# Mutating a nanobody against a Rhodococcus muconolactone Delta-isomerase family protein

The target was a muconolactone Delta-isomerase family protein from Rhodococcus opacus.

Target sequence: MKEFLVEMRTAVPESVDPAVRSRLGDDKSAAIARLTEEGKVTRLRRTSDDNKPYTIGFWTANDQVEFRQLIEQLPMYPWMRITMRPLTSHRFDPSRMS

Starting nanobody, numbered sequentially along the chain: QVQLQESGGGLVQAGGSLRLSCAASGSSIKIDVVTWYRQAPGKQREWVATMGRNDYKIYASSVEGRFTLSRDNAKNTVYLQMNSLKPEDTAVYYCNLRLEDTDYWGQGTQVTVSS

Modelled complex:
Amino acid sequence: MKEFLVEMRTAVPESVDPAVRSRLGDDKSAAIARLTEEGKVTRLRRTSDDNKPYTIGFWTANDQVEFRQLIEQLPMYPWMRITMRPLTSHRFDPSRMS
Amino acid sequence: QVQLQESGGGLVQAGGSLRLSCAASGSSIKIDVVTWYRQAPGKQREWVATMGRNDYKIYASSVEGRFTLSRDNAKNTVYLQMNSLKPEDTAVYYCNLRLEDTDYWGQGTQVTVSS
């Protein structure tokens, strides 16, 4: 099992009608809840560049192939730009020192 | 150097059908996302339909039930089947393909639906 630092920028087109937007939002909430229950998403944070907000998260998966499959199943995936970096343990990680 | 070729547009009477094609050449990279947009004269470009990996598909409410996305991976080609066409579907239709993190746009194909 490996950990990934993930940046997610989502831009749903303005012309997507309200009914479709609402359905996407509901499906997104359900997908994130399921991934959290499975331990695949461990932390989500909001941040911004030049007042353009985006999401940073910690994800776990067996490898990059599984991670890619998890991301591709998100309802808003077609409008997401995703970068990811594999992570390894840090000897000074506070969770290791307790 | 990916090249996109859109085709299949034309003039059709209301109630008719057209099949648009968008073919990618010059790349061995798999198509990640396909999106069709359309733009009528004097209007903003609007989203029509999107297909991601694993063939899940989503459509604008105005076209759901009438338009169908499909693809032929052997030909690196995607299709938009447009049935029960209405005059309000008249527009230039654009294909957008995402290969990894890069978007490629076609030049557009005109669809005209006469009453």
């Amino acid at each position: 099992m490996k950990e990934f630092l993930v940046e997610m920028r989502t831009a749903v087109p303005e012309s997507v009608d309200p009914a479709v937007r609402s359905r996407l939002g509901d499906d997104k909430s359900a997908a994130i809840a399921r991934l959290t229950e499975e331990g695949k998403v461990t932390r989500l944070r909001r941040t911004s560049d030049d007042n353009k907000p985006y999401t940073i998260g910690f994800w776990t998966a067996n490898d990059q192939v599984e991670f890619r499959q998890l991301i591709e199943q998100l309802p808003m995936y077609p409008w997401m730009r995703i970068t990811m970096r594999p992570l390894t343990s840090h000897r000074f990680d506070p969770s290791r020192m307790s | 150097q990916v090249q996109l070729q859109e085709s299949g547009g034309g003039l059709v009477q209301a109630g008719g059908s057209l099949r648009l094609s968008c073919a990618a050449s010059g790349s061995s990279i798999k198509i990640d996302v396909v999106t069709w947009y359309r733009q009528a004269p004097g209007k903003q470009r609007e989203w029509v339909a999107t297909m991601g990996r694993n063939d899940y598909k989503i459509y604008a409410s105005s076209v759901e039930g009438r338009f169908t996305l499909s693809r032929d991976n052997a030909k690196n080609t995607v299709y938009l089947q447009m049935n029960s066409l209405k005059p309000e579907d008249t527009a230039v239709y654009y294909c957008n393909l995402r290969l990894e993190d890069t978007d490629y746009w076609g030049q557009g194909t005109q669809v005209t639906v006469s009453s």

All structures and binding outcomes here were predicted by a model, not measured.

## Round 1: I58Y

Binder Ile58, in CDR2, packed against target Trp79. Once I58Y was introduced, the nanobody became a far tighter binder in the prediction, and this design became the baseline.

Tyr58 kept that contact, reached target Val20, Leu24 and Pro75, and hydrogen-bonded to Asp27. Binder Asn54 also gained hydrogen bonds to the target backbone at Glu72 and Gln73. The larger ring probably helped by bridging a helix and the neighboring loop.

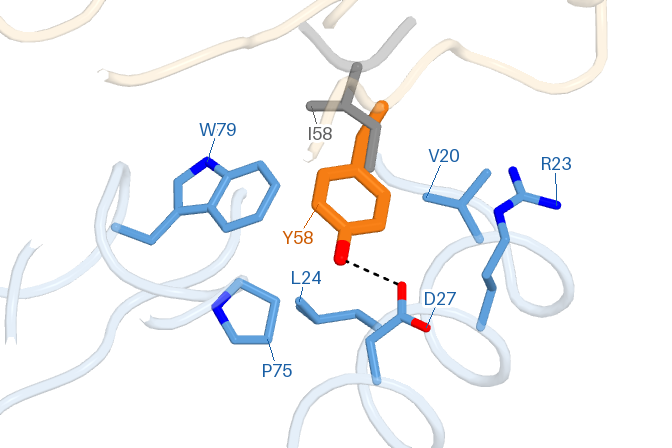
I58Y near target Val20, Leu24, Asp27, Pro75 and Trp79, with the old side chain gray, the new one orange and target residues blue. Each close-up shows one of several predicted models, with close polar atoms joined by dashes; a bond that most other predictions lack is treated as absent in the text.

## Round 2: G52L

Binder Gly52, also in CDR2, only grazed target Pro78. With G52L in place, the target was predicted to be engaged better than by the baseline, and the mutation was kept.

Leu52 packed on target Pro75 and Pro78, whose nonpolar rings plausibly suited an aliphatic partner. The pose also shifted: binder Tyr37 gained a hydrogen bond to target Trp79, while binder Asp32 lost its hold on target Tyr77.

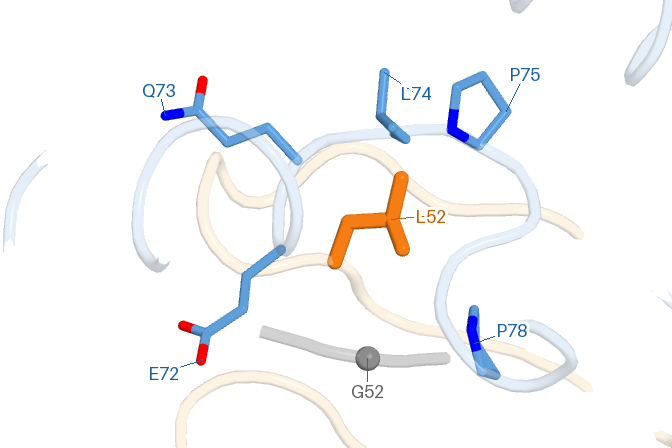
G52L beside target Gln73, Pro75 and Pro78.

## Round 3: L52I, L99I and D103N

Binder Leu52 lay against target Pro75 and Pro78, while Leu99 and Asp103 in CDR3 had no stable target contacts. Carrying L52I, L99I and D103N, the binder was expected to bind much less readily, so the baseline stood.

Ile52 touched both prolines and target Trp79, and the other new residues made no lasting contact. The pose moved, and binder Tyr37 lost its hydrogen bond to Trp79. Isoleucine branches closer to the backbone and may have seated the loop differently, but no single mutation could be blamed.

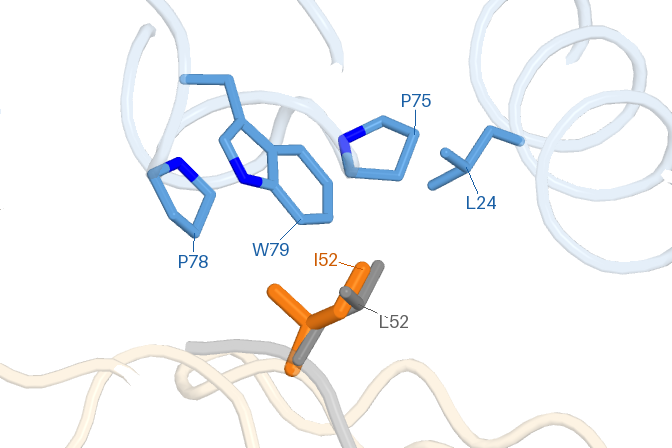
L52I near target Pro75, Pro78 and Trp79, with the old binder superimposed on the new pose.

## Round 4: Y58M

Binder Tyr58 now packed on target Arg23, Leu24, Asp27 and Pro75 and hydrogen-bonded to Asp27. Once Y58M was introduced, the modelled nanobody became a far weaker binder, and tyrosine stayed.

Met58 touched only target Leu24 and Trp79. Binder Tyr56 took over the bond to Asp27, but binder Arg53 lost its packing on target Gln69 and Glu72. A flexible methionine may have supported CDR2 less well, though the contacts left the size of the drop unexplained.

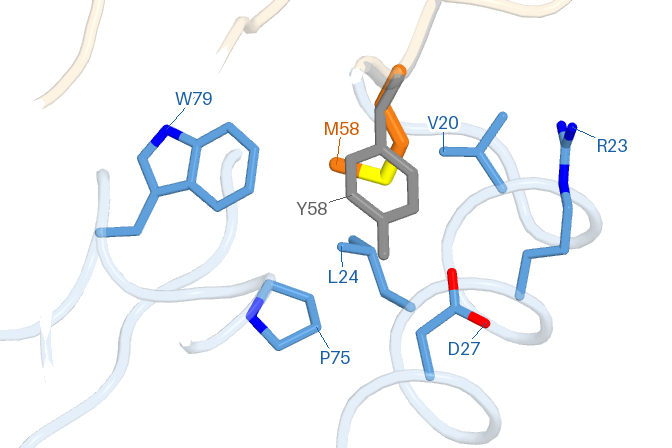
Y58M near target Arg23, Leu24, Asp27, Pro75 and Trp79.

## Round 5: E100D

Binder Glu100, in CDR3, brushed target Arg68, Glu72 and Tyr77. With E100D in place, the target was engaged about as well as by the baseline, according to the model, and the mutation was not kept.

Asp100 formed a salt bridge with target Arg68 but sat near the like-charged Glu72, and binder Asp101 lost its own bridge to Arg68. One ion pair had apparently replaced another.

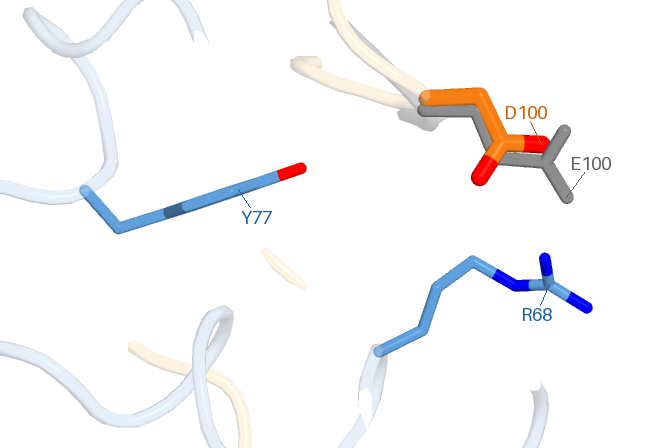
E100D beside target Arg68 and Tyr77.

## Round 6: V33A, T50H and R53S

Binder Val33, in CDR1, packed on target Tyr77. In CDR2, Thr50 skimmed target Pro78 and Trp79, while Arg53 packed on target Gln69 and Glu72 and formed a salt bridge with the latter. Carrying V33A, T50H and R53S, the binder was predicted to bind more readily and became the new baseline.

Ala33 still touched Tyr77, and Ser53 made little contact. His50 packed on Pro78 and Trp79 and hydrogen-bonded to the backbone of target Pro75. Binder Lys30 now paired with Glu72, and binder Trp47 reached target Pro13. A histidine ring offers both a flat face and a polar edge, which may suit this loop, but the gain belonged to the mutations as a set.

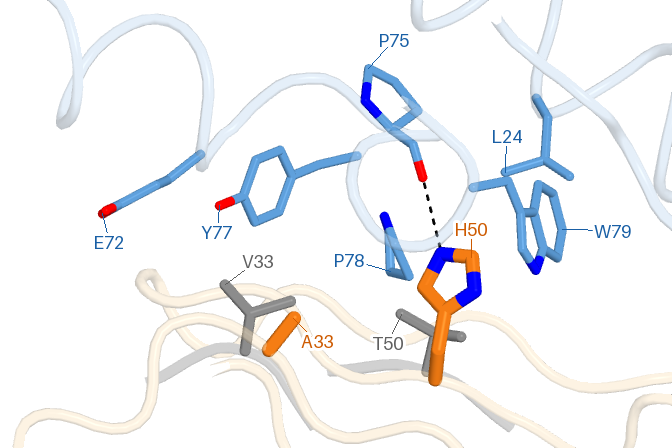
T50H and V33A near target Pro75, Tyr77, Pro78 and Trp79.

## Round 7: L52F

Binder Leu52 rested on target Gln73, Pro75 and Pro78. Once L52F was introduced, the nanobody became a much weaker binder by prediction, so leucine remained.

Phe52 packed on target Gln73, Leu74 and Pro75 but left Pro78, and binder Trp47 lost target Pro13. Both side chains are hydrophobic, so shape was the likely problem: the rigid ring seemed unable to sit across both prolines.

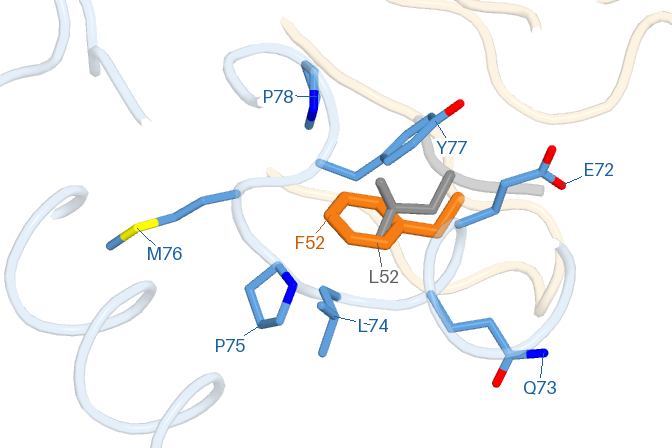
L52F along target Gln73, Leu74, Pro75 and Pro78.

## Round 8: H50I, L52E and S53T

Binder His50 and Leu52 together covered target Gln73, Pro75, Pro78 and Trp79, while Ser53 lightly touched target Glu72 and Gln73. With H50I, L52E and S53T in place, the target was predicted to be engaged far worse than by the baseline, which was retained.

No reliable pose emerged, so new contacts could not be read. Isoleucine cannot make histidine's side-chain hydrogen bond, and glutamate would bring charge to a nonpolar patch. Either might have contributed.

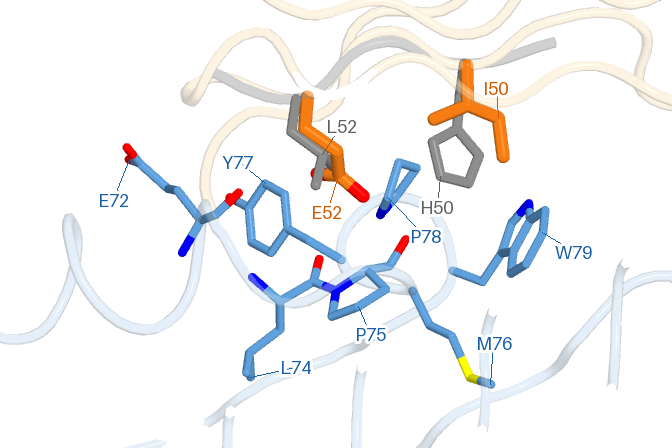
L52E and H50I overlaid on the baseline pose, near target Glu72, Pro75, Pro78 and Trp79.

## Round 9: Y59L

Binder Tyr59, in CDR2, made only glancing contact with target Val20 and Arg23. Carrying Y59L, the binder was expected to bind about as before, and the baseline was unchanged.

Leu59 was just as peripheral, which probably explained the tolerance. Binder Glu64 lost its salt bridge to target Arg23 at no evident cost.

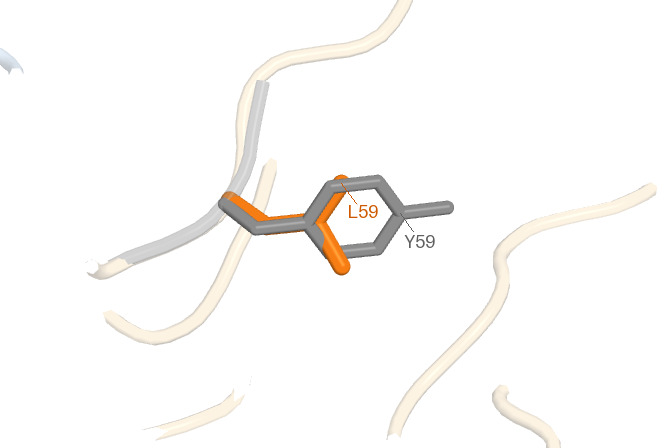
Y59L, with no target residue near enough to be drawn.

## Round 10: D32S

Binder Asp32, in CDR1, packed against target Glu72 despite their like charges. Once D32S was introduced, predicted binding became neither tighter nor weaker, and the mutation was set aside.

Ser32 packed on target Glu72 and Tyr77 and hydrogen-bonded to Tyr77, while binder Ala33 gained target Pro78. These apparent improvements brought no benefit, perhaps because nearby binder Lys30 had already offset the repulsion.

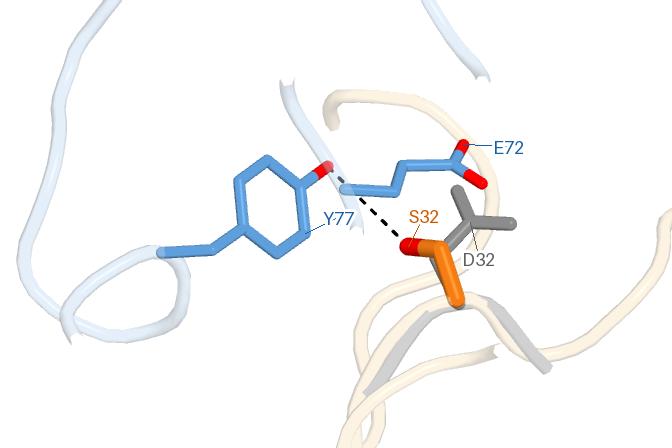
D32S beside target Glu72 and Tyr77.

## Round 11: L52Y, R98Q and D101L

Binder Leu52 packed on target Gln73, Pro75 and Pro78, and Asp101 paired with target Arg68. Binder Arg98, in CDR3, packed on target Tyr77 and Pro78 and hydrogen-bonded to their backbone and that of Met80. With L52Y, R98Q and D101L in place, modelled engagement was far worse than the baseline's, and all three were discarded.

The model could not place this variant confidently. An aromatic ring at 52 had already fared badly in round 7, but shortening residue 98 and removing the charge at 101 could also have mattered.

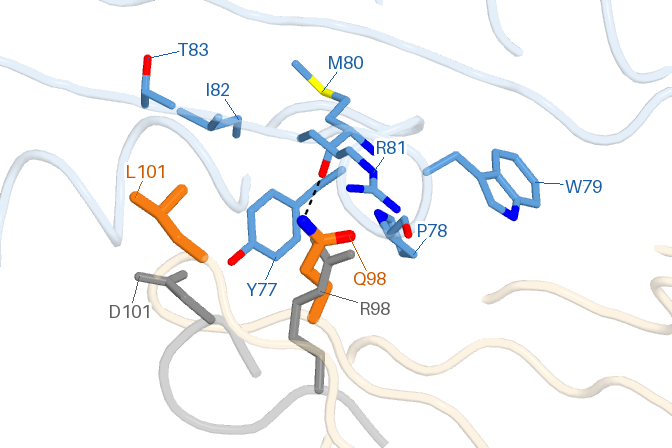
R98Q and D101L with target Tyr77, Pro78, Met80 and Arg81.

## Round 12: S53N, Y58R and Y59K

Binder Ser53 and Tyr59 lay at the edge of the interface, whereas Tyr58 packed on target Leu24, Asp27 and Pro75 and hydrogen-bonded to Asp27. Carrying S53N, Y58R and Y59K, the binder was predicted to bind far less readily and was dropped.

There was no trustworthy pose to inspect. Adding positive charges near target Arg23 and the nonpolar Leu24 was a plausible cause, though none of these mutations was tested alone.

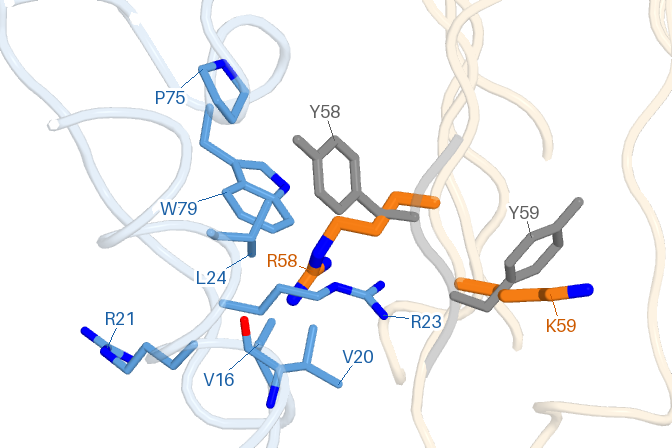
Y58R and Y59K overlaid on the baseline pose, near target Val20, Arg23, Leu24 and Pro75.

## Round 13: L52F, N54S and D101T

Binder Leu52 spanned target Gln73, Pro75 and Pro78, Asn54 touched target Gln73, and Asp101 paired with target Arg68. Once L52F, N54S and D101T were introduced, the computed result was a far weaker binder, so the baseline held.

The binder's position was again too uncertain to interpret. L52F alone had caused a large predicted loss, so this round revealed little about the other two mutations.

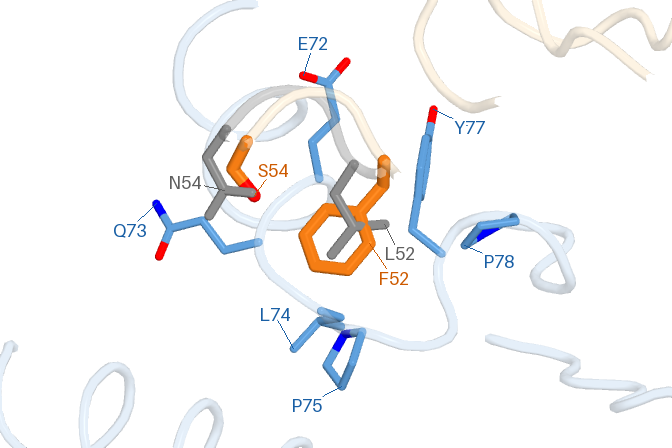
L52F and N54S near target Gln73, Leu74, Pro75 and Pro78.

## Round 14: D32L

Binder Asp32 still sat against the like-charged target Glu72. With D32L in place, the target was predicted to be engaged about as well as by the baseline, and aspartate stayed.

Leu32 packed on Glu72, and binder Ala33 gained target Pro78. However, binder Lys30 lost its salt bridge to Glu72, and binder Leu52 lost target Pro75. With acidic, polar and nonpolar residues faring alike, position 32 appeared permissive.

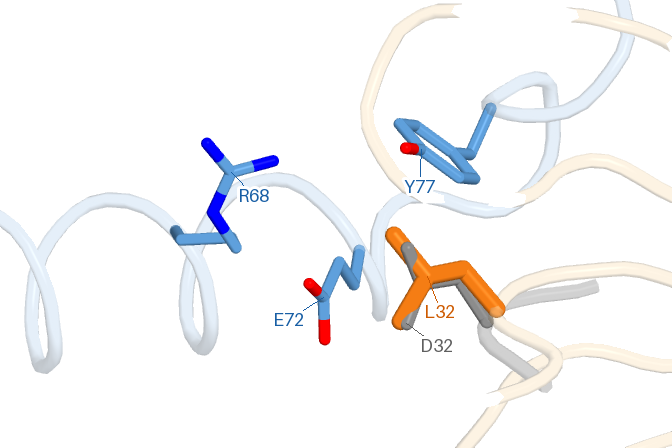
D32L near target Arg68, Glu72 and Tyr77.

## Round 15: R98D

Binder Arg98 packed on target Tyr77 and Pro78 and hydrogen-bonded to the backbone there and at Met80, although it lay near the like-charged target Arg81. Carrying R98D, the binder was expected to bind much less readily, and arginine was retained.

Asp98 made only a backbone hydrogen bond to Tyr77, with no salt bridge to Arg81. Binder Lys30 and Asp32 also lost contact with target Glu72. Arginine's reach and its ability to donate hydrogen bonds to backbone carbonyls probably outweighed the nearby repulsion, and aspartate offers neither.

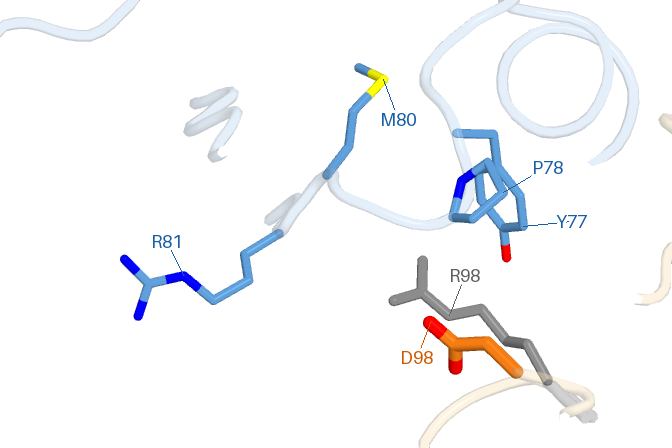
R98D beside target Tyr77, Pro78, Met80 and Arg81.

## Round 16: Y58V

Binder Tyr58 lay on target Leu24, Asp27 and Pro75, with its hydrogen bond to Asp27 intact. Once Y58V was introduced, the nanobody became neither a tighter nor a weaker binder in the model, so tyrosine was kept.

Val58 touched only Leu24, while binder Tyr56 packed on Leu24 and Asp27 and took over the hydrogen bond. That may have compensated, but Tyr56 had also reached Asp27 in round 4 without rescuing methionine. The contacts did not settle the difference, and the baseline had changed between those rounds.

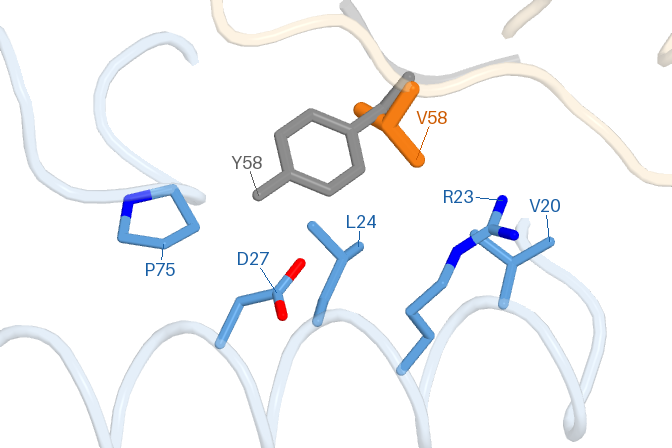
Y58V near target Leu24, Asp27 and Pro75.

## Round 17: D103S

Binder Asp103 formed a salt bridge with target Arg81 in this baseline. With D103S in place, predicted engagement roughly matched the baseline's, and the mutation was not adopted.

Ser103 had no persistent target contact. Binder Arg98 gained a hydrogen bond to target Tyr77 and lost its packing on Pro78, which binder Ala33 picked up. The salt bridge therefore seemed dispensable.

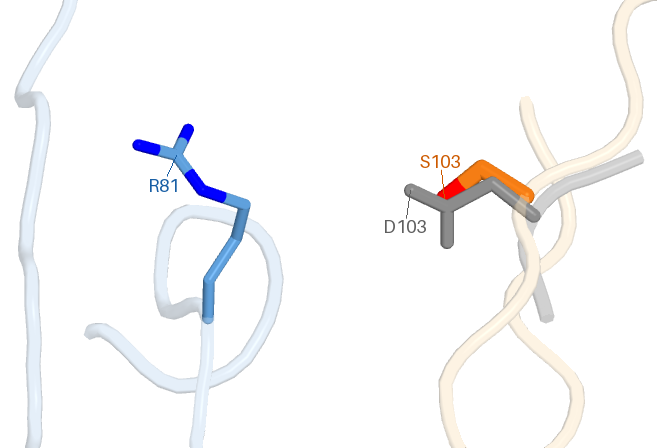
D103S beside target Arg81.

## The best design and what this target wants

The best design came from round 6 and carried V33A, T50H, G52L, R53S and I58Y. It was predicted to bind far better than the starting nanobody, with a confidently modelled interface.

Final sequence: QVQLQESGGGLVQAGGSLRLSCAASGSSIKIDAVTWYRQAPGKQREWVAHMLSNDYKYYASSVEGRFTLSRDNAKNTVYLQMNSLKPEDTAVYYCNLRLEDTDYWGQGTQVTVSS

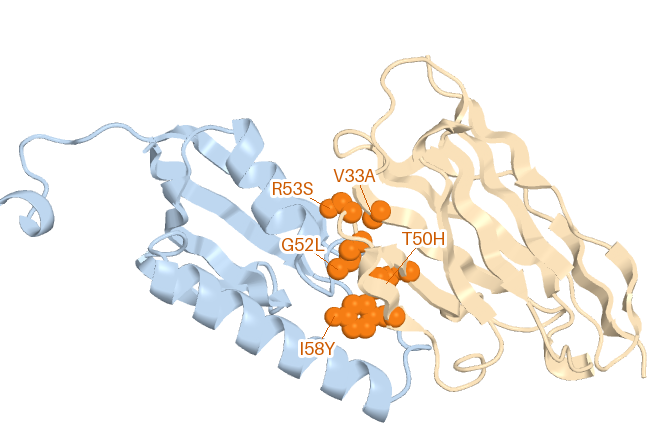
The final complex, with the target pale blue, the binder pale orange and side chains that differ from the start as orange spheres.

The predictions favored close coverage of the target loop from Pro75 to Met80. At binder position 52, they favored leucine across the prolines: glycine did less, phenylalanine fared far worse, and isoleucine, glutamate and tyrosine appeared only in unfavorable combinations. At 98, they favored arginine, a long donor able to reach the loop's backbone, and strongly disfavored aspartate. Histidine at 50 supplied packing and a hydrogen bond, although it was favored only together with Ala33 and Ser53.

At binder position 58, facing target Leu24 and Asp27, tyrosine was the best-supported choice. Valine was tolerated in the later baseline, while methionine and the arginine-containing combination were disfavored. Framework residues Tyr37, Trp47 and Ser61 contacted target Trp79 or the loop around Ser15 to Asp17, but were never varied.

Binder positions 32, 59, 100 and 103 accepted the single mutations tried, and gaining or losing peripheral salt bridges made little predicted difference. The predictions favored keeping well-fitted packing and backbone hydrogen bonds on the central loop, and avoiding an aromatic ring at 52 or a short acidic side chain at 98.